Biochemist: The target is an NlpC/P60 domain-containing protein from the Terrabacteria group.

Target sequence: MASRSSYRLDELFQRTVQPLLGVPYRWGGASPSGFDCSGFTQYVYKKFDVSLPRTASQQFEKGTKVSTSSMQPGDLVFFDTGGGSISHVGIYMGAGKMAHAASGQGSVKINSIDWYLNHYRVVGVKRYL

Starting minibinder: EDDMDAHIAELEELASTEEELKALADFEKFNAQFNKADSEMMGLPEAGNKDEAIIQPFLAKERVYKRKQRKAYKKLKSLVAKRLGLNQ

Folding the sequences together gives this model.
Amino acid sequence: MASRSSYRLDELFQRTVQPLLGVPYRWGGASPSGFDCSGFTQYVYKKFDVSLPRTASQQFEKGTKVSTSSMQPGDLVFFDTGGGSISHVGIYMGAGKMAHAASGQGSVKINSIDWYLNHYRVVGVKRYL
Amino acid sequence: EDDMDAHIAELEELASTEEELKALADFEKFNAQFNKADSEMMGLPEAGNKDEAIIQPFLAKERVYKRKQRKAYKKLKSLVAKRLGLNQ
């Protein structure tokens, strides 16, 4: 294993997420055969030996609270996309980017997080690392 | 408080009555309408240079369909729970 100085969170999450880009969105999905939003975060975090709960709401109930101004790569960002409660979660990747399984886009994508922060209610940010 | 997409797969397997299947079909329809609005909005130039007057009608559609989708989900969940003797 390389020394601690060789590893950056943004590089680690990028390496983990890169092979998952394009995996289809699937209700109840938690594997590379198909993901929903919280199944994707759960799968990615399993690679870091962190067992996230299955649903976005449960994932929001744990972890360390972080402000949106203090996000770091790996933080989970939770949104209400219009229904009045948490309905989406993504992984902040650093540099203004978010990795997520996007129902409307049909697959795992990396998008600008600023667009989401500006147009959906941010329920909060949680840190697990 | 539950994530609809995480739980709907189980309800899909359990749904069997005509009312339950109709509620599931409604859930699927409103999900598809949400996804269509989202896809059209995200398909606008990726530079994100569209002003709010262009974006807001799509967001309004998303809110309507997400709310209708959640209503269908709750109806389906309630019907299945009652038939199986579950209190949820």

Structural biologist: All structures and binding effects here are computed predictions, with nothing measured experimentally.

Biochemist: What does E19->A do in the binder?

Structural biologist: E19, in helix 2, has no stable contact with the target. The substitution is predicted to be beneficial and is kept. Alanine makes no stable contact either, although binder M42 now rests against target Q105. The contacts offer no direct explanation.

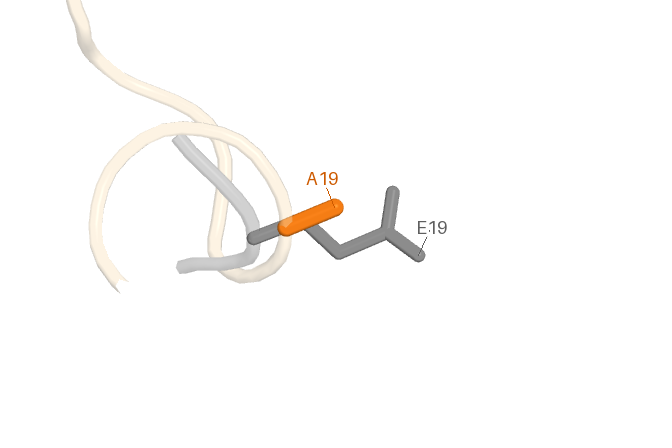
E19->A, with the old side chain gray and the new orange; target residues, blue in the close-ups, are too distant to appear here. In every panel, a dashed line is a polar contact in that particular model; the text goes by what most predictions agree on, which may be fewer bonds.

Biochemist: What about E28->Q + F34->Y + K66->R?

Structural biologist: In helix 2, E28 lies against target W27 and F34 against target T81; K66, in helix 3, meets target G82 and G83. This variant ranks worse than the best design so far. R66 preserves its contacts, but Q28 leaves W27 and Y34 only grazes the target. Binder D3 and D5 also lose some contacts. Looser packing may be responsible, though no single substitution can be blamed.

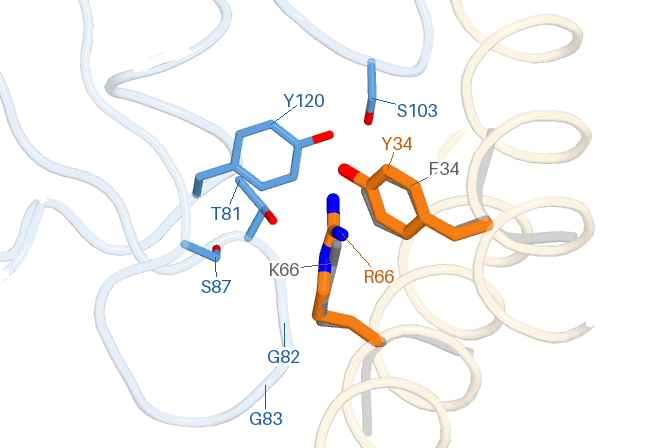
K66->R and F34->Y with target T81, G82, G83, S103 and Y120.

Biochemist: And D3->H + D5->W + R63->L + R67->H?

Structural biologist: In helix 1, D3 hydrogen-bonds to target T55 and S57, and D5 to target Y25 and the G28 backbone. The helix 3 arginines touch target G82 and G83. The variant is predicted to bind far worse, with no reliable placement on the target. Bulky rings may disrupt the aspartates' hydrogen bonds, but the arginines change too.

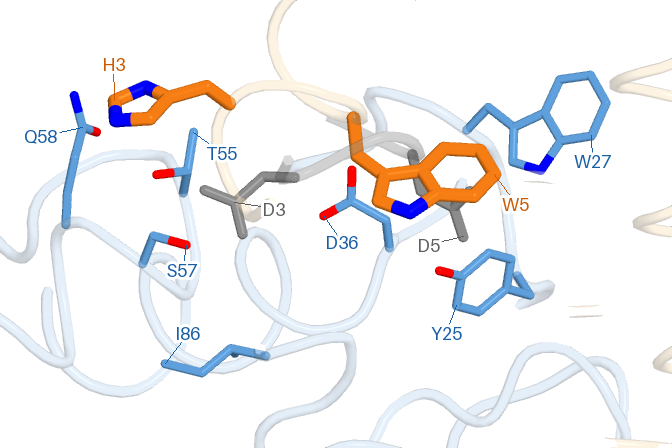
D5->W and D3->H overlaid on the earlier pose, near target Y25, W27, T55 and S57.

Biochemist: How does A6->L + F34->A + S39->A + R67->A fare?

Structural biologist: A6 in helix 1 brushes target G28, D36, R54 and T55, and S39 in helix 2 skims target G104. F34 and R67 meet target T81 and G83. The set is predicted to be strongly deleterious, and its pose is uncertain. Leucine might crowd a tight space while the alanines remove packing elsewhere.

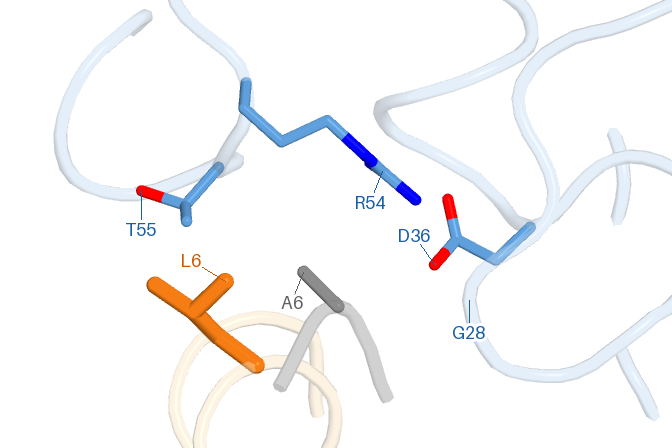
A6->L with target G28, D36, R54 and T55.

Biochemist: What happens with A6->V + M41->Y + L59->I + R67->D?

Structural biologist: A6 and R67 sit as just described. M41 in helix 2 contacts target W115, and L59 in helix 3 lies against target H119 and Y120. This ranks far worse and yields no dependable pose. Valine and isoleucine branch near the backbone and may fit these helical sites poorly, though their effects are not isolated.

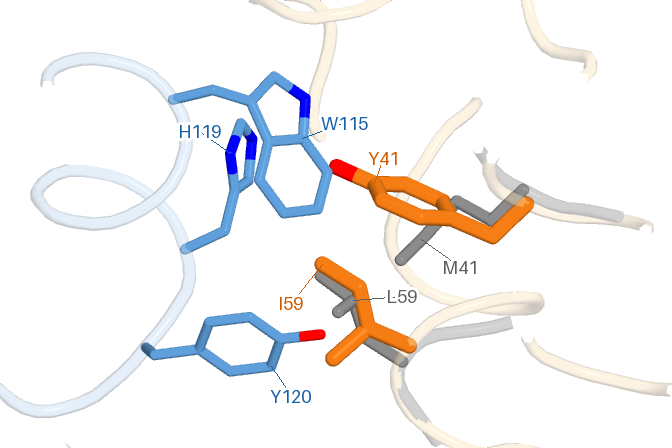
M41->Y and L59->I overlaid on the earlier pose, with target W115, H119 and Y120.

Biochemist: And E1->M + E28->K + P45->V + K50->E?

Structural biologist: The terminal E1 grazes target S57, and E28 leans on target W27. Neither P45 in helix 2 nor K50 in a loop has a steady partner. The variant is predicted to bind better and becomes the best design so far. M1 contacts target S87, K28 still meets W27, and V45 reaches target W115, although binder D3 and M42 lose some packing. Added nonpolar contact plausibly helps, as might removing a helical proline, but the credit belongs to the whole set.

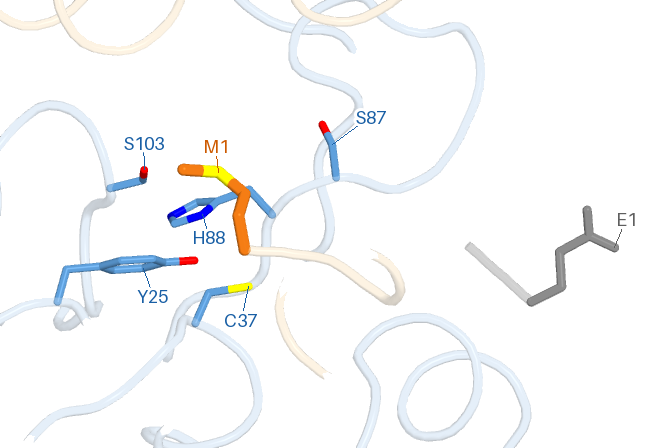
E1->M, with the old binder overlaid on the new pose, near target Y25, C37, S87 and H88.

Biochemist: What does E52->K do alone?

Structural biologist: E52, in helix 3, hydrogen-bonds to target H119. Reversing its charge is predicted to be deleterious. K52 finds no lasting contact, which suggests that the histidine favors a hydrogen-bond acceptor here, a role lysine's charged amine cannot fill.

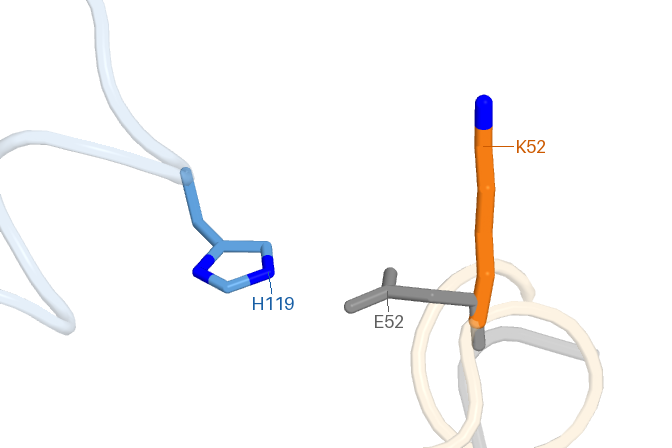
E52->K beside target H119.

Biochemist: How about A9->G + S39->G + Q69->E?

Structural biologist: A9 in helix 1 lightly touches target W27, S39 skims target G104, and Q69 in helix 3 has no regular partner. The variant ranks better, so all three substitutions carry forward. G39 still only brushes G104, while G9 and E69 make no stable contact. These contacts leave the gain unexplained.

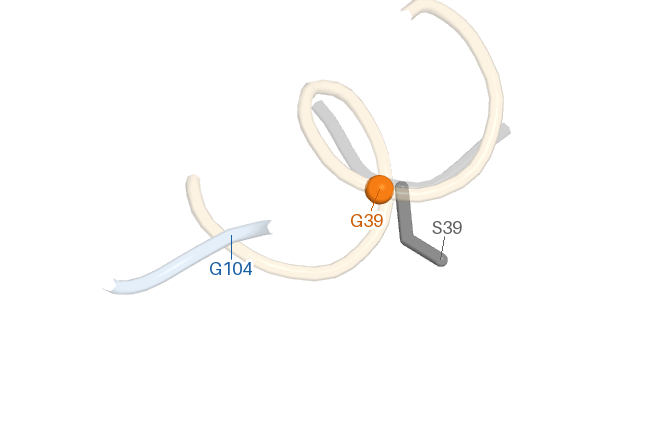
S39->G beside target G104.

Biochemist: What comes of D38->L + L59->D + R63->E?

Structural biologist: D38, in helix 2, touches target G104 and hydrogen-bonds to target Y120. L59 covers target H119 and Y120, and R63 meets target G82. The combination is predicted to bind far worse and cannot be placed with confidence. It probably mismatches the chemistry around Y120, removing a hydrogen-bonding group and putting charge against the ring.

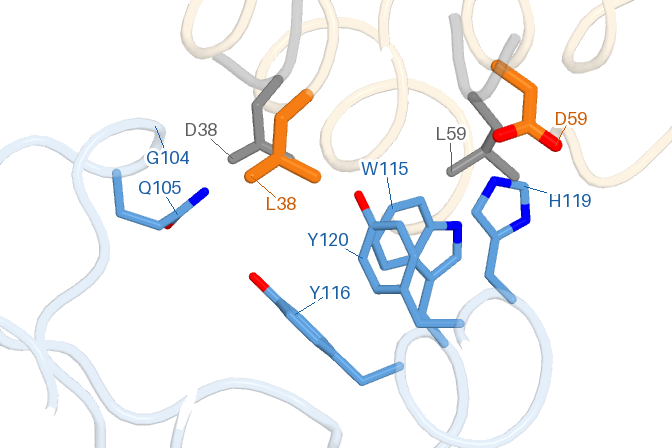
D38->L and L59->D with target G104, W115, H119 and Y120.

Biochemist: And L59->N by itself?

Structural biologist: This replaces the same leucine against target H119 and Y120, and it ranks far worse. N59 hardly reaches either ring, and binder D2 loses its backbone hydrogen bond to target S87, although binder I55 and R70 gain contacts. The rings seem to need leucine's nonpolar surface, which a polar amide cannot supply.

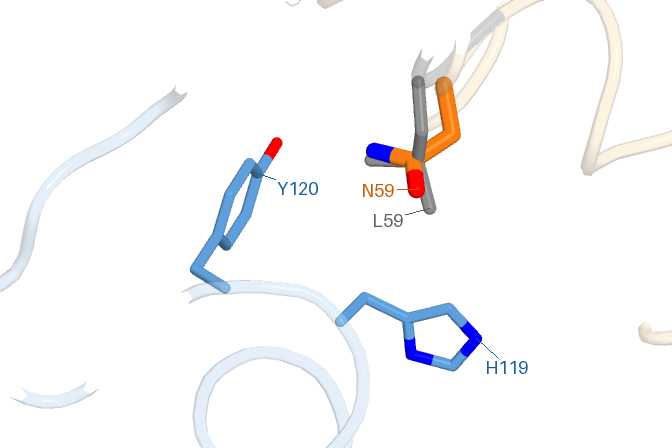
L59->N with target H119 and Y120.

Biochemist: What about M1->S + E52->L + L59->Y + K66->T?

Structural biologist: In the best design so far, M1 nestles against target Y25, D36 and C37, while its backbone hydrogen-bonds to target S87 and H88. E52 bonds to target H119, L59 meets that residue and Y120, and K66 lies along target G82 and G83. The changes are predicted to be strongly deleterious, leaving no trustworthy pose. Several contact patches change together, so the cause is unresolved.

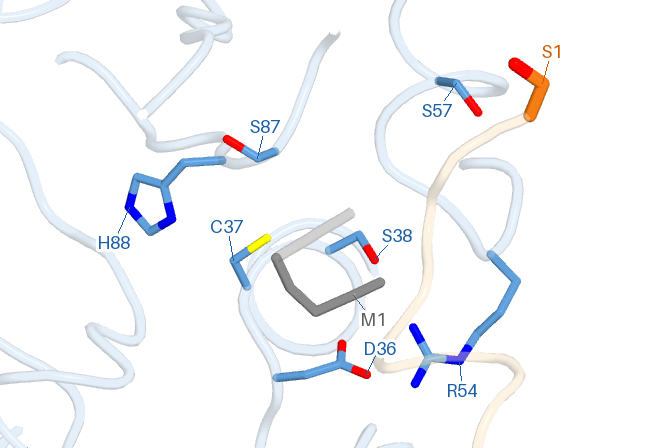
M1->S overlaid on the earlier pose, with target D36, C37, S87 and H88.

Biochemist: How does D5->R compare?

Structural biologist: D5 hydrogen-bonds to target Y25, rests on W27 and pairs backbone to backbone with G28. With arginine, the design is predicted to bind far worse. R5 retains the Y25 bond and W27 packing, but the G28 bond disappears. Perhaps the longer, positive side chain keeps the backbone from seating properly.

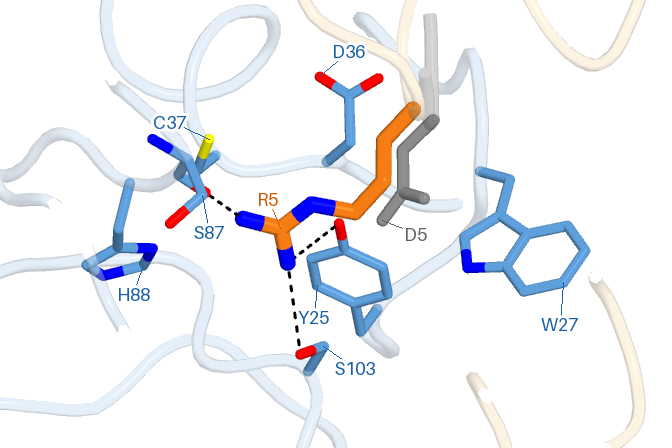
D5->R with target Y25, W27, D36, C37 and H88.

Biochemist: And D5->E + A6->P + K28->Y + L59->F?

Structural biologist: D5 and A6 sit by target G28, K28 contacts target W27, and L59 meets target H119 and Y120. This variant ranks far worse, with no clear binding position. Proline lacks a backbone amide hydrogen and could disturb helix 1, while the other, larger replacements may fit poorly.

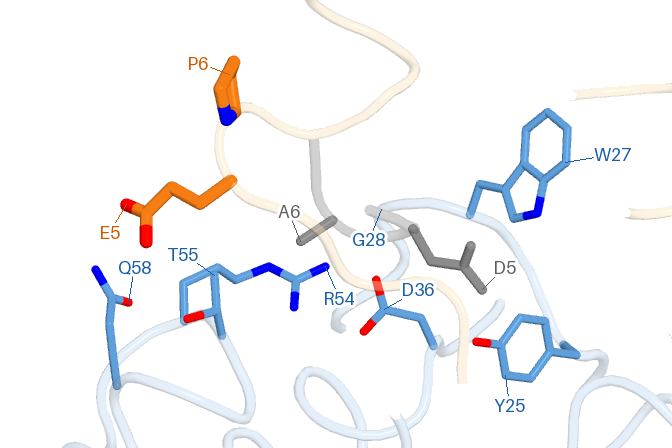
D5->E and A6->P overlaid on the earlier pose, near target Y25, W27, G28 and R54.

Biochemist: What is the effect of E46->Q?

Structural biologist: E46, in helix 2, forms a salt bridge with target K109 and a hydrogen bond with target N111. The substitution is predicted to be roughly neutral, and E46 stays. Q46 bonds to target Q105 instead, and binder D2 loses its backbone bond to target S87. One polar interaction may largely compensate for another, so the salt bridge appears dispensable.

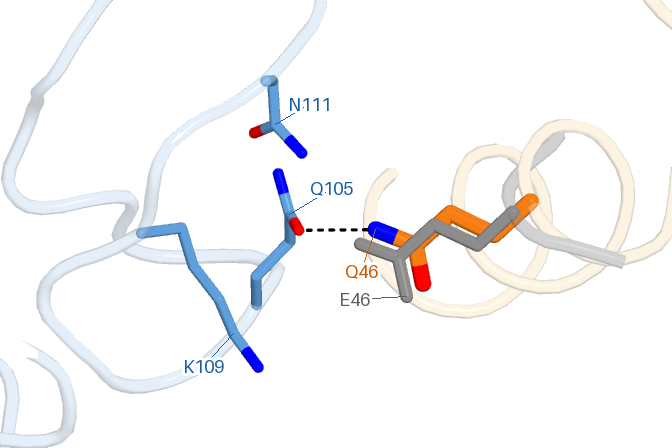
E46->Q with target Q105, K109 and N111.

Biochemist: And F27->A?

Structural biologist: Binder F27, in helix 2, presses against target W27. Trimming it is predicted to be strongly deleterious. A27 scarcely reaches the tryptophan, and new contacts from binder D5 and A6 do not make up the difference. The broad indole ring likely needs a large nonpolar partner.

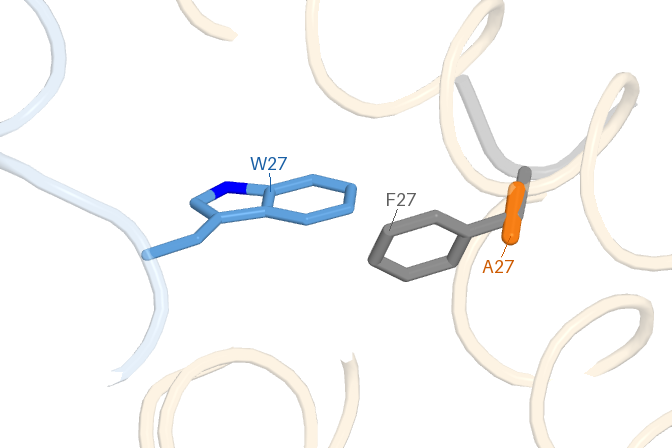
Binder F27->A beside target W27.

Biochemist: What happens with M1->T + D2->L + D3->E + E62->S?

Structural biologist: M1 and D2 make backbone hydrogen bonds to target S87, D3 bonds to target T55 and S57, and E62 in helix 3 bonds to target Y120. The variant ranks far worse. The pose shifts, none of the new residues holds a contact, and binder D5 loses target Y25, W27 and G28. Despite fresh contacts elsewhere, the binder appears to have lost its N-terminal anchor, and E62->S may contribute too.

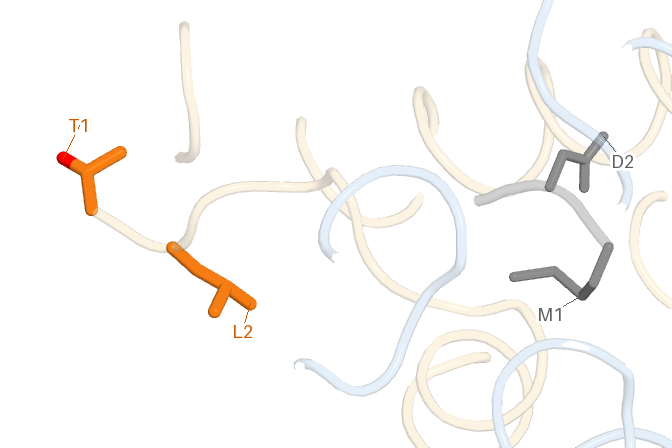
M1->T and D2->L, with the old binder overlaid on the new pose and no target residue near enough to draw.

Biochemist: How about D5->N + G39->T + V45->W + K66->L?

Structural biologist: D5 engages target Y25, W27 and G28, G39 skims target G104, V45 meets target W115, and K66 touches target G82 and G83. This variant is predicted to bind far worse. It adopts a different pose, with N5 at target A2, S3 and S6, T39 bonded to target R4, W45 grazing target R15, and L66 against target S5, L9 and L129. The original site presumably accommodates this combination poorly.

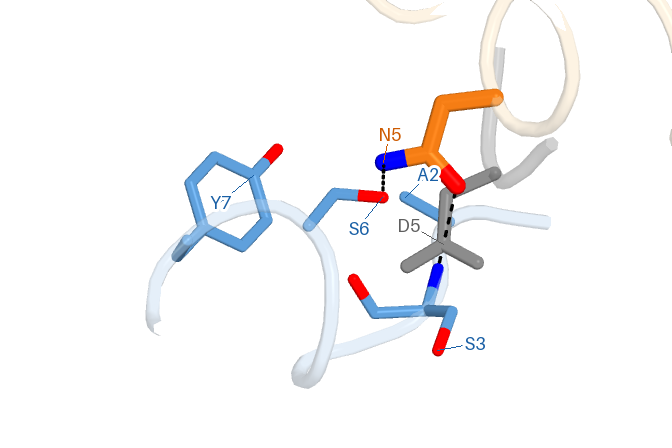
D5->N, with the old binder overlaid on the new pose, near target A2, S3, S6 and Y7.

Biochemist: Which design is best overall?

Structural biologist: The one carrying E1->M + A9->G + E19->A + E28->K + S39->G + P45->V + K50->E + Q69->E. It ranks far better than the start, and its interface is predicted with confidence.

Final sequence: MDDMDAHIGELEELASTEAELKALADFKKFNAQFNKADGEMMGLVEAGNEDEAIIQPFLAKERVYKRKERKAYKKLKSLVAKRLGLNQ

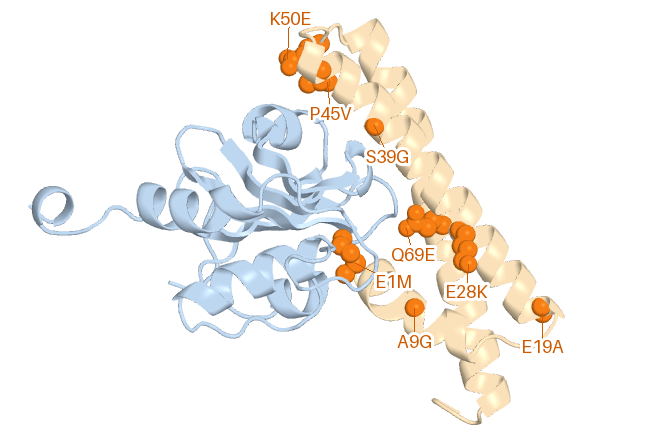
The final complex, with the target pale blue, the binder pale orange and side chains that differ from the start as orange spheres.

Biochemist: So what does this target want from a binder?

Structural biologist: The predictions favor nonpolar packing on the target's rings, flanked by well-placed hydrogen bonds. Single substitutions give the clearest support to a large aromatic at binder position 27 against target W27, leucine at 59 against target H119 and Y120, a short aspartate at 5 beside target Y25 and G28, and an acceptor such as glutamate at 52 for H119.

With less certainty, since the evidence comes from combined changes, they favor keeping binder M1, D2 and D3 as an N-terminal anchor, nonpolar M41 and V45 on target W115, and acidic D38 and E62 bonded to target Y120. Position 46 accepts glutamate or glutamine. They disfavor shrinking binder F27, making L59 polar, or putting positive charge at 5 or 52. Every variant that enlarges A6 or replaces L59, even with another nonpolar residue, also ranks far worse, though accompanying substitutions may share the blame.